The target is a response regulator from Telmatobacter sp. DSM 110680.

Target sequence: METKRPKVLVIDDEPTHADTLAMVLNISGFEAIAAHSATHGVDLAMQTAFDYLVTDVVMNGMNGIDAAIAIHRLLPNCRILLISGNNDTSPLLDAAIAQGHAFDILAKPVHPTVLLSYLRAPAGTIPE

Starting minibinder sequence: SNLTPEEAHQRRVDYMRDDLQILGQMILDLIEDLIDLIKERGGFTKDPQGLLGNIIKLIAEFAVKRAAYIAEANQ

The predicted pose of the binder on its target:
Amino acid sequence: METKRPKVLVIDDEPTHADTLAMVLNISGFEAIAAHSATHGVDLAMQTAFDYLVTDVVMNGMNGIDAAIAIHRLLPNCRILLISGNNDTSPLLDAAIAQGHAFDILAKPVHPTVLLSYLRAPAGTIPE
Amino acid sequence: SNLTPEEAHQRRVDYMRDDLQILGQMILDLIEDLIDLIKERGGFTKDPQGLLGNIIKLIAEFAVKRAAYIAEANQ
Repeated sequence: METKRPKVLVIDDEPTHADTLAMVLNISGFEAIAAHSATHGVDLAMQTAFDYLVTDVVMNGMNGIDAAIAIHRLLPNCRILLISGNNDTSPLLDAAIAQGHAFDILAKPVHPTVLLSYLRAPAGTIPE
Repeated sequence: SNLTPEEAHQRRVDYMRDDLQILGQMILDLIEDLIDLIKERGGFTKDPQGLLGNIIKLIAEFAVKRAAYIAEANQ
């Protein structure tokens, strides 16, 4: 049985943060691409079938929850992980739940080992 | 909205402190990952992703944010 390198889209409007996370994933057996805006991330998802989305929630312009909703519609099998800091995402998350969306969330700081464990877990596993 | 000026100031200070802690831990984790990569490859001969350069950028960001935090906390 061959092992594929899962494709990961990383969205964060702080370019160094997005690029660094993608570098770590690429070193760790994934094929990661960084997008520096939600709009760019959605555009990439129109062109490439990603297995995972890792997106910061609070971003300038289109937020990460809106990006996650758009990408879920484009790629129904893409597993989506939101990255949240200091509970500042609660109103956005509540709005998504009210619209019928439930996304997995990791709190910052995101330790690479924890992220890798989540991404390597079988589909349908409930995080923590 | 219903925050006094002192409460609003304290919220800003608390947010800045937490942001620094998150960035600091991220930098430490990345340094550990880089050290492990060097050990696995038998030396620091190649960094094909440019991870070291990005760690240096994050350290510079931390220094700027730390200065801003100290200034705000001292008001």

Every structure and binding change described here is a computer prediction, not a measurement.

## Variant 1: p.Leu58Asn

Leu58, on the binder's second helix, rests against the target's Thr16. With asparagine in its place, the variant ranks lower than the start, which remains the working design. No reliable binding pose emerges, so any explanation is tentative, but a polar amide may be a poor replacement for leucine's nonpolar surface.

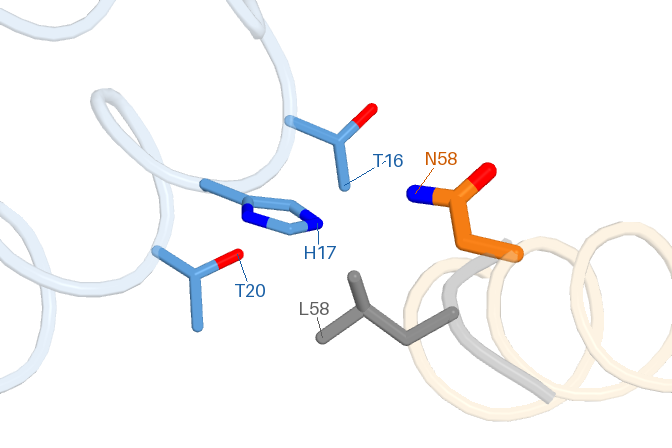
p.Leu58Asn overlaid on the earlier pose, with the old side chain gray, the new one orange, and target Thr16, His17 and Thr20 blue. Dashes in these pictures mark polar contacts in a single prediction; some don't hold up in repeat predictions, and the text doesn't count them.

## Variant 2: p.Leu30Gln

On the binder's first helix, Leu30 touches the target's Thr20. Predicted affinity falls when it becomes glutamine, and the binder's placement is uncertain. Glutamine is roughly leucine's size, so the likelier problem is polarity: burying an amide is costly unless it finds hydrogen-bond partners.

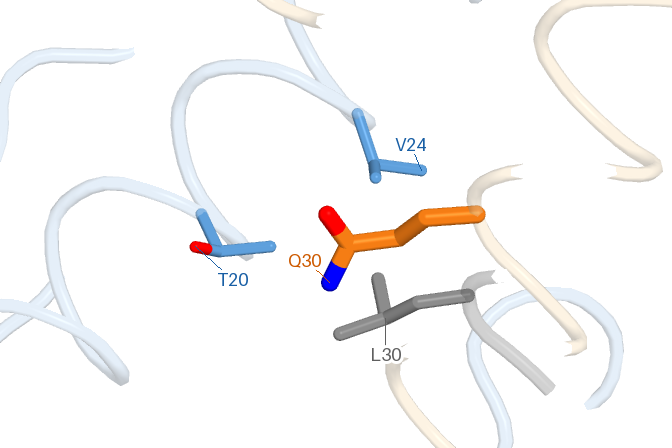
p.Leu30Gln beside target Thr20 and Val24.

## Variant 3: p.Leu30Phe

This substitution swaps the same leucine, against target Thr20, for an aromatic ring. The variant ranks lower and has no dependable pose, so leucine stays. Being hydrophobic is apparently not enough, and the interface as it stands may not accommodate the larger, stiffer side chain.

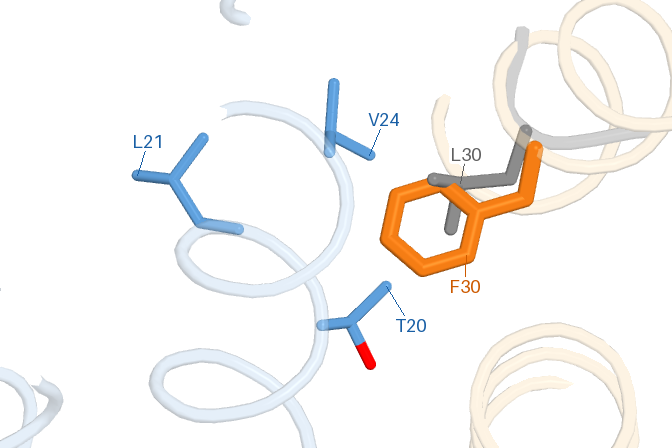
p.Leu30Phe overlaid on the earlier pose, near target Thr20, Leu21 and Val24.

## Variant 4: p.Tyr15Asp

The binder's Tyr15, on the first helix, only grazes target Asn86. Changing it to aspartate leaves the ranking about level, and the substitution is not kept. Asp15 finds no consistent partner, and binder Asp18 loses its contact with Asn86, which suggests that these loop contacts contribute little.

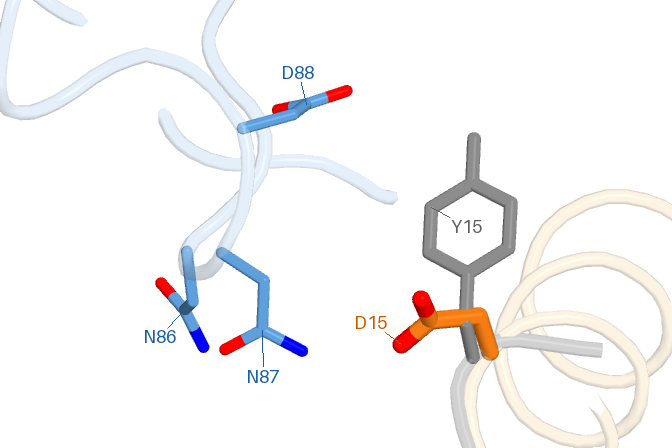
p.Tyr15Asp with target Asn86, Asn87 and Asp88.

## Variant 5: p.Met26Trp

Met26, on the binder's first helix, lies against the target's His17. With tryptophan here, predicted affinity rises sharply, and this variant becomes the working design.

Trp26 keeps the His17 contact, reaches target Thr20 and Pro109, and forms a hydrogen bond to the backbone of Val110. Its broad ring thus bridges a target helix and a loop, while the ring NH probably fixes its orientation. Elsewhere, binder Gln49, Leu51 and Glu61 gain packing against target Asn26, Ile27 and His17, respectively, although binder Asp29 loses Pro112.

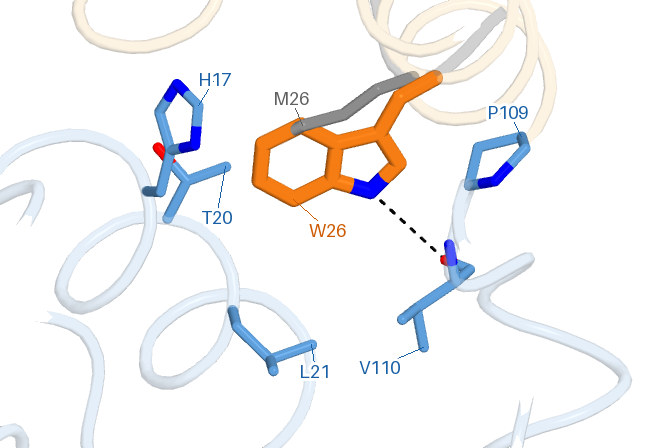
p.Met26Trp among target His17, Thr20, Leu21, Pro109 and Val110.

## Variant 6: p.Gln49Asn

Gln49, on the binder's second helix, now touches target Met23, Asn26 and Ile27. Shortening it to asparagine makes little difference to the ranking, so glutamine stays. Asn49 merely brushes Met23, implying that the longer side chain's contacts are largely dispensable.

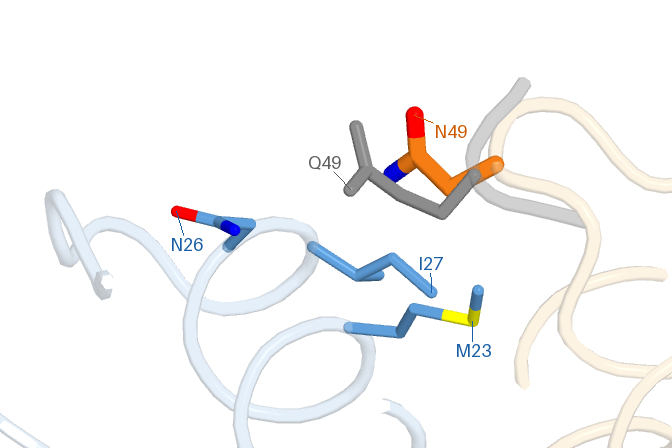
p.Gln49Asn near target Met23, Asn26 and Ile27.

## Variant 7: p.Leu51Ala

Nearby on the binder, Leu51 meets the target's Ile27. Trimming it to alanine sends predicted affinity steeply down, and the binder can no longer be placed with confidence. A lone methyl group probably leaves unfilled space where leucine supports hydrophobic packing.

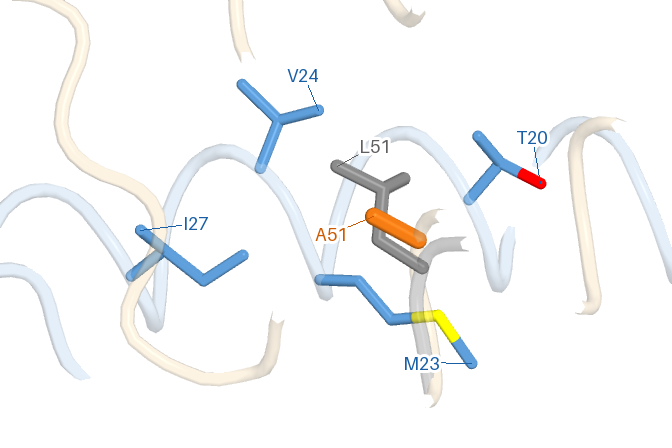
p.Leu51Ala overlaid on the earlier pose, with target Thr20, Met23, Val24 and Ile27.

## Variant 8: p.Leu51Val

Here the same leucine, against target Ile27, becomes valine. This variant ranks far below the working design, and Leu51 is retained. Val51 touches both Met23 and Ile27 on the target, so the contacts alone do not explain the drop. Leucine's reach and shape may matter, and valine, which branches close to the backbone, is also less favorable in a helix.

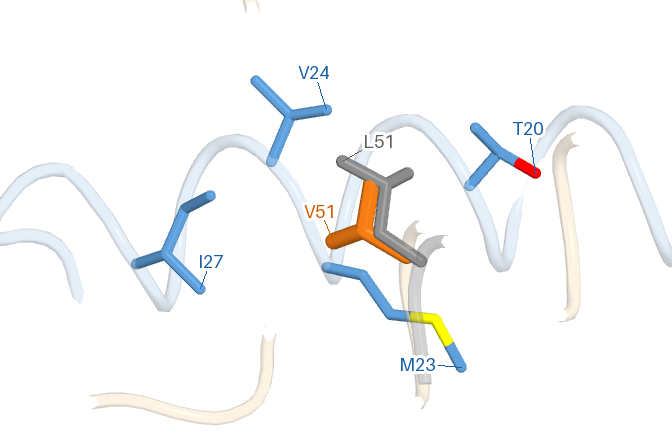
p.Leu51Val with target Thr20, Met23, Val24 and Ile27.

## Variant 9: p.Trp26Val

The binder's Trp26 contacts target His17, Thr20 and Pro109 and hydrogen-bonds to the Val110 backbone. Replacing it with valine causes a large fall in predicted affinity. No trustworthy pose results, plausibly because valine is too short to span helix and loop and has no side-chain hydrogen-bond donor.

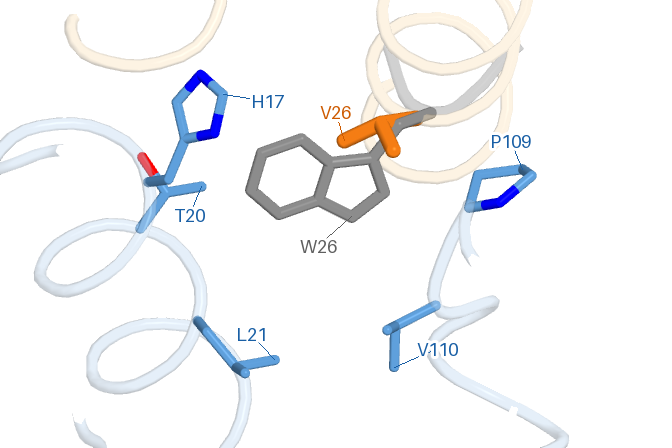
p.Trp26Val overlaid on the earlier pose, among target His17, Thr20, Pro109 and Val110.

## Variant 10: p.Trp26Phe

Phenylalanine puts a smaller ring where Trp26 bridges the target's His17 and Pro109. The variant ranks lower, so tryptophan stays. Phe26 only skims target Thr20, Pro109 and Val110, and the backbone hydrogen bond is gone. New contacts elsewhere, including binder Gln25 with target His111, do not make up the difference. Tryptophan's size and its NH may both matter, but this substitution cannot separate them.

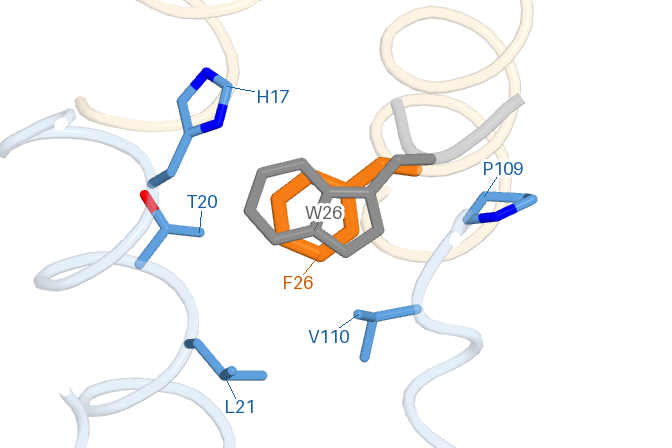
p.Trp26Phe among target His17, Thr20, Pro109 and Val110.

## Variant 11: p.Asp29Ser

Asp29, on the binder's first helix, leans on target His111. Predicted affinity holds about steady with serine, and the working design is unchanged. Ser29 still meets His111, though binder Gln25 loses target Pro109. A negative charge seems unnecessary here.

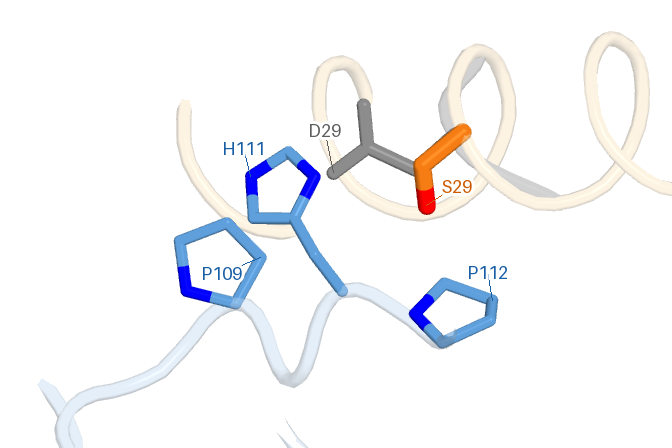
p.Asp29Ser beside target Pro109, His111 and Pro112.

## Variant 12: p.Asp33Phe

One helical turn along, the binder's Asp33 touches target Pro112. The phenylalanine variant ranks higher and becomes the working design, carrying Trp26 with it.

Phe33 keeps Pro112 and adds the target's Val24 and Ile27, while binder Glu32 gains a hydrogen bond to target His111. The ring's partners are all nonpolar, so they probably suit it better than a carboxylate, which prefers to stay in water.

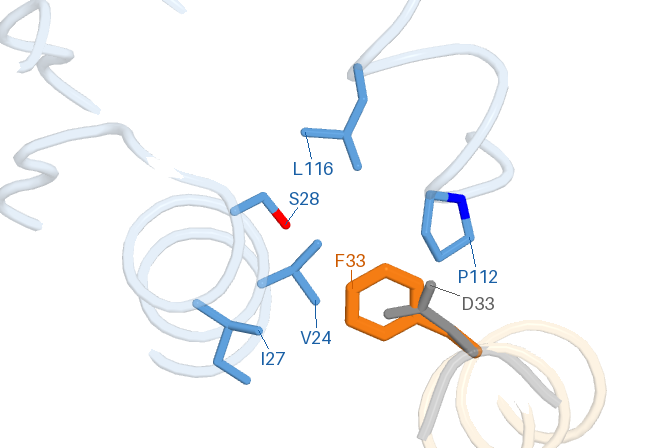
p.Asp33Phe with target Val24, Ile27, Ser28, Pro112 and Leu116.

## Variant 13: p.Leu30Phe

Binder Leu30, still against target Thr20, again becomes phenylalanine, now flanked by Trp26 and Phe33. This time the ranking is essentially unchanged, and leucine is retained.

Phe30 touches target Thr20, Val24 and Pro112, and binder Phe33 reaches Leu116, but Trp26 loses its contact with Thr20. The gains and losses may cancel. Since the same substitution ranks lower in the starting design, its effect appears to depend on its neighbors.

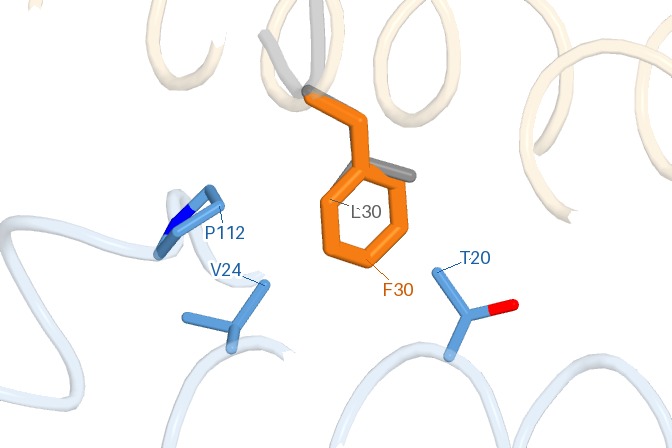
p.Leu30Phe near target Thr20, Val24 and Pro112.

## Variant 14: p.Asn54Phe

Asn54, on the binder's second helix, hydrogen-bonds to target Thr20 and touches Met23. Phenylalanine ranks about the same and is not adopted. Its ring lies against target Asp19, Thr20 and Met23, so broader packing may offset the lost hydrogen bond.

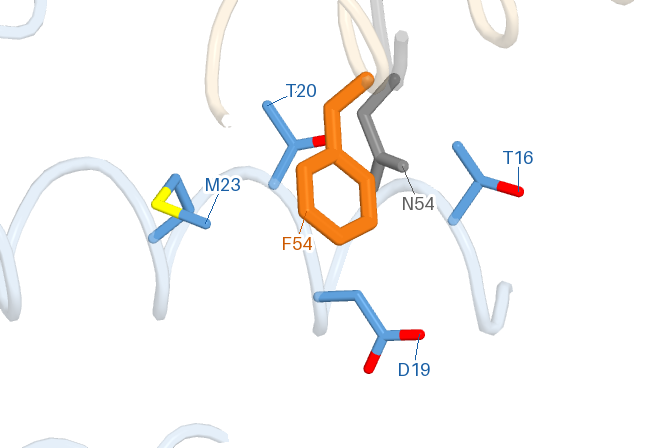
p.Asn54Phe with target Thr16, Asp19, Thr20 and Met23.

## Variant 15: p.Tyr15Trp

In the working design, binder Tyr15 contacts target Asn86 and Asn87. Predicted affinity hardly moves with tryptophan, so tyrosine stays. Trp15 makes no lasting contact with the target, another sign that this position probably carries little of the interface.

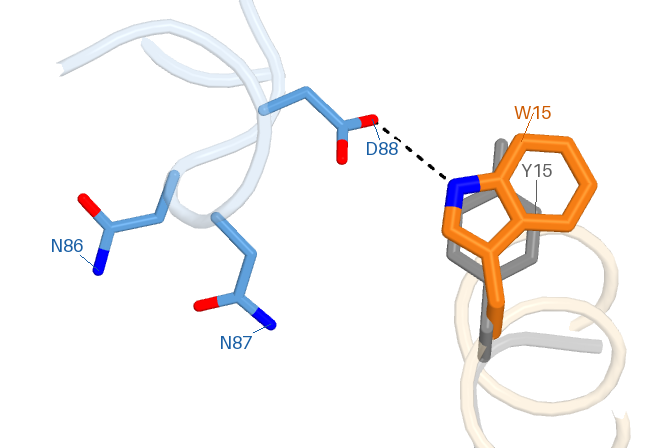
p.Tyr15Trp near target Asn86, Asn87 and Asp88.

## Variant 16: p.Gly50Asn

Gly50, on the binder's second helix, has only glancing contact with target Met23. Asparagine raises predicted affinity and joins Trp26 and Phe33 in the working design.

Asn50 now rests on Met23, and binder Leu51 shifts from target Ile27 to Met23. Binder Phe33 and Asn54 also gain packing against target Leu116 and Thr20, respectively. The benefit may come from covering the methionine more fully, from replacing a flexible glycine in a helix, or from both.

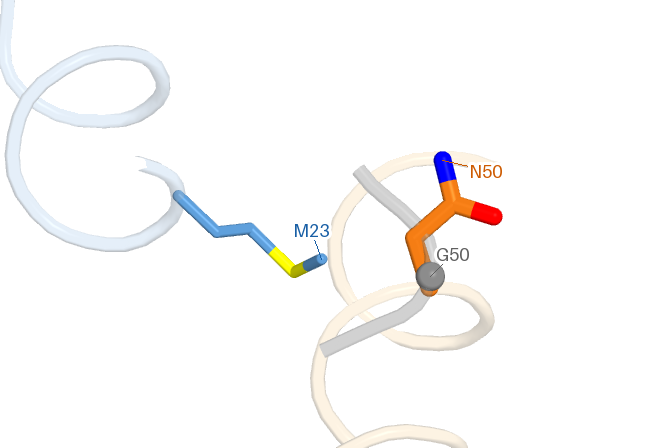
p.Gly50Asn beside target Met23.

## Variant 17: p.Asp29Asn

This substitution removes the charge from binder Asp29, next to target His111, while keeping its shape. The variant ranks level with the working design and is not carried forward. Asn29 keeps the His111 contact, while binder Phe33 loses target Leu116. As with serine, the charge appears to matter little.

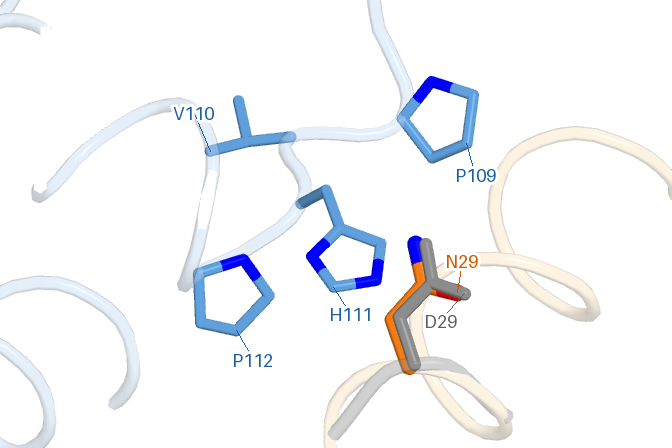
p.Asp29Asn with target Pro109, Val110, His111 and Pro112.

## Variant 18: p.Ile22Leu

Ile22, on the binder's first helix, sits against target Lys108 and Pro109. Its isomer leucine gives much the same predicted affinity, so isoleucine remains. Leu22 touches only Lys108, suggesting some tolerance for different hydrophobic shapes along this loop.

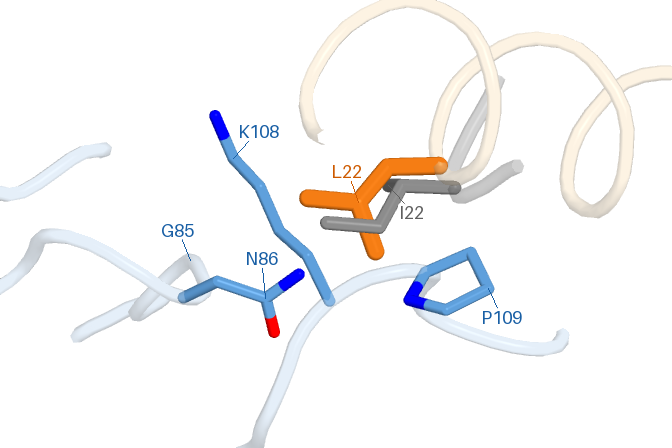
p.Ile22Leu near target Gly85, Asn86, Lys108 and Pro109.

## Variant 19: p.Asn54Tyr

Binder Asn54 now lies against target Thr20 and Met23, still hydrogen-bonded to the threonine. Tyrosine leaves the ranking about where it is and is not kept. Tyr54 covers target Asp19, Thr20 and Met23, but the hydrogen bond disappears, and binder Leu37, Leu51 and Lys57 lose contacts. As with phenylalanine, the ring seems to trade one set of interactions for another.

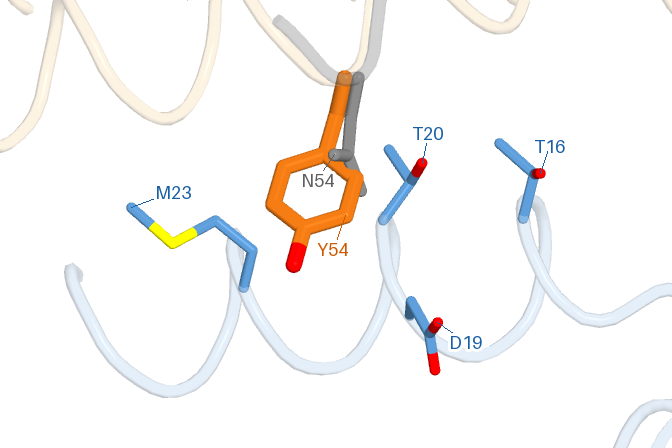
p.Asn54Tyr with target Thr16, Asp19, Thr20 and Met23.

## The final design

The best design combines p.Met26Trp + p.Asp33Phe + p.Gly50Asn. It ranks far higher than the start, and its interface is predicted with confidence.

Final sequence: SNLTPEEAHQRRVDYMRDDLQILGQWILDLIEFLIDLIKERGGFTKDPQNLLGNIIKLIAEFAVKRAAYIAEANQ

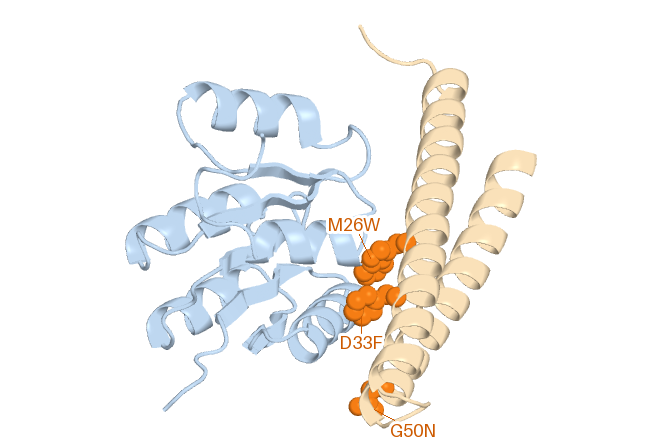
The final complex, with the target pale blue, the binder pale orange, and side chains that differ from the start as orange spheres.

## What this target wants

The predictions favor a binder that covers both the target helix running through His17, Thr20, Met23, Val24 and Ile27 and the neighboring stretch from Pro109 to Pro112. Tryptophan at binder position 26 gives the largest gain, bridging these surfaces and hydrogen-bonding to the target's Val110 backbone. Phenylalanine at 33 covers the target's nonpolar Val24, Pro112 and Leu116. On the binder's second helix, asparagine is preferred to glycine at 50, and leucine is strongly preferred at 51, with both ending up against target Met23.

The substitutions to avoid are smaller side chains at binder positions 26 and 51 and, judging from the starting design, polar amides in place of Leu30 or Leu58. Phenylalanine at 30 is at best neutral. Binder positions 15, 22, 29, 49 and 54 tolerate the replacements tried without improving, even when a larger ring touches more of the target, so extra contact alone is no guarantee of higher predicted affinity.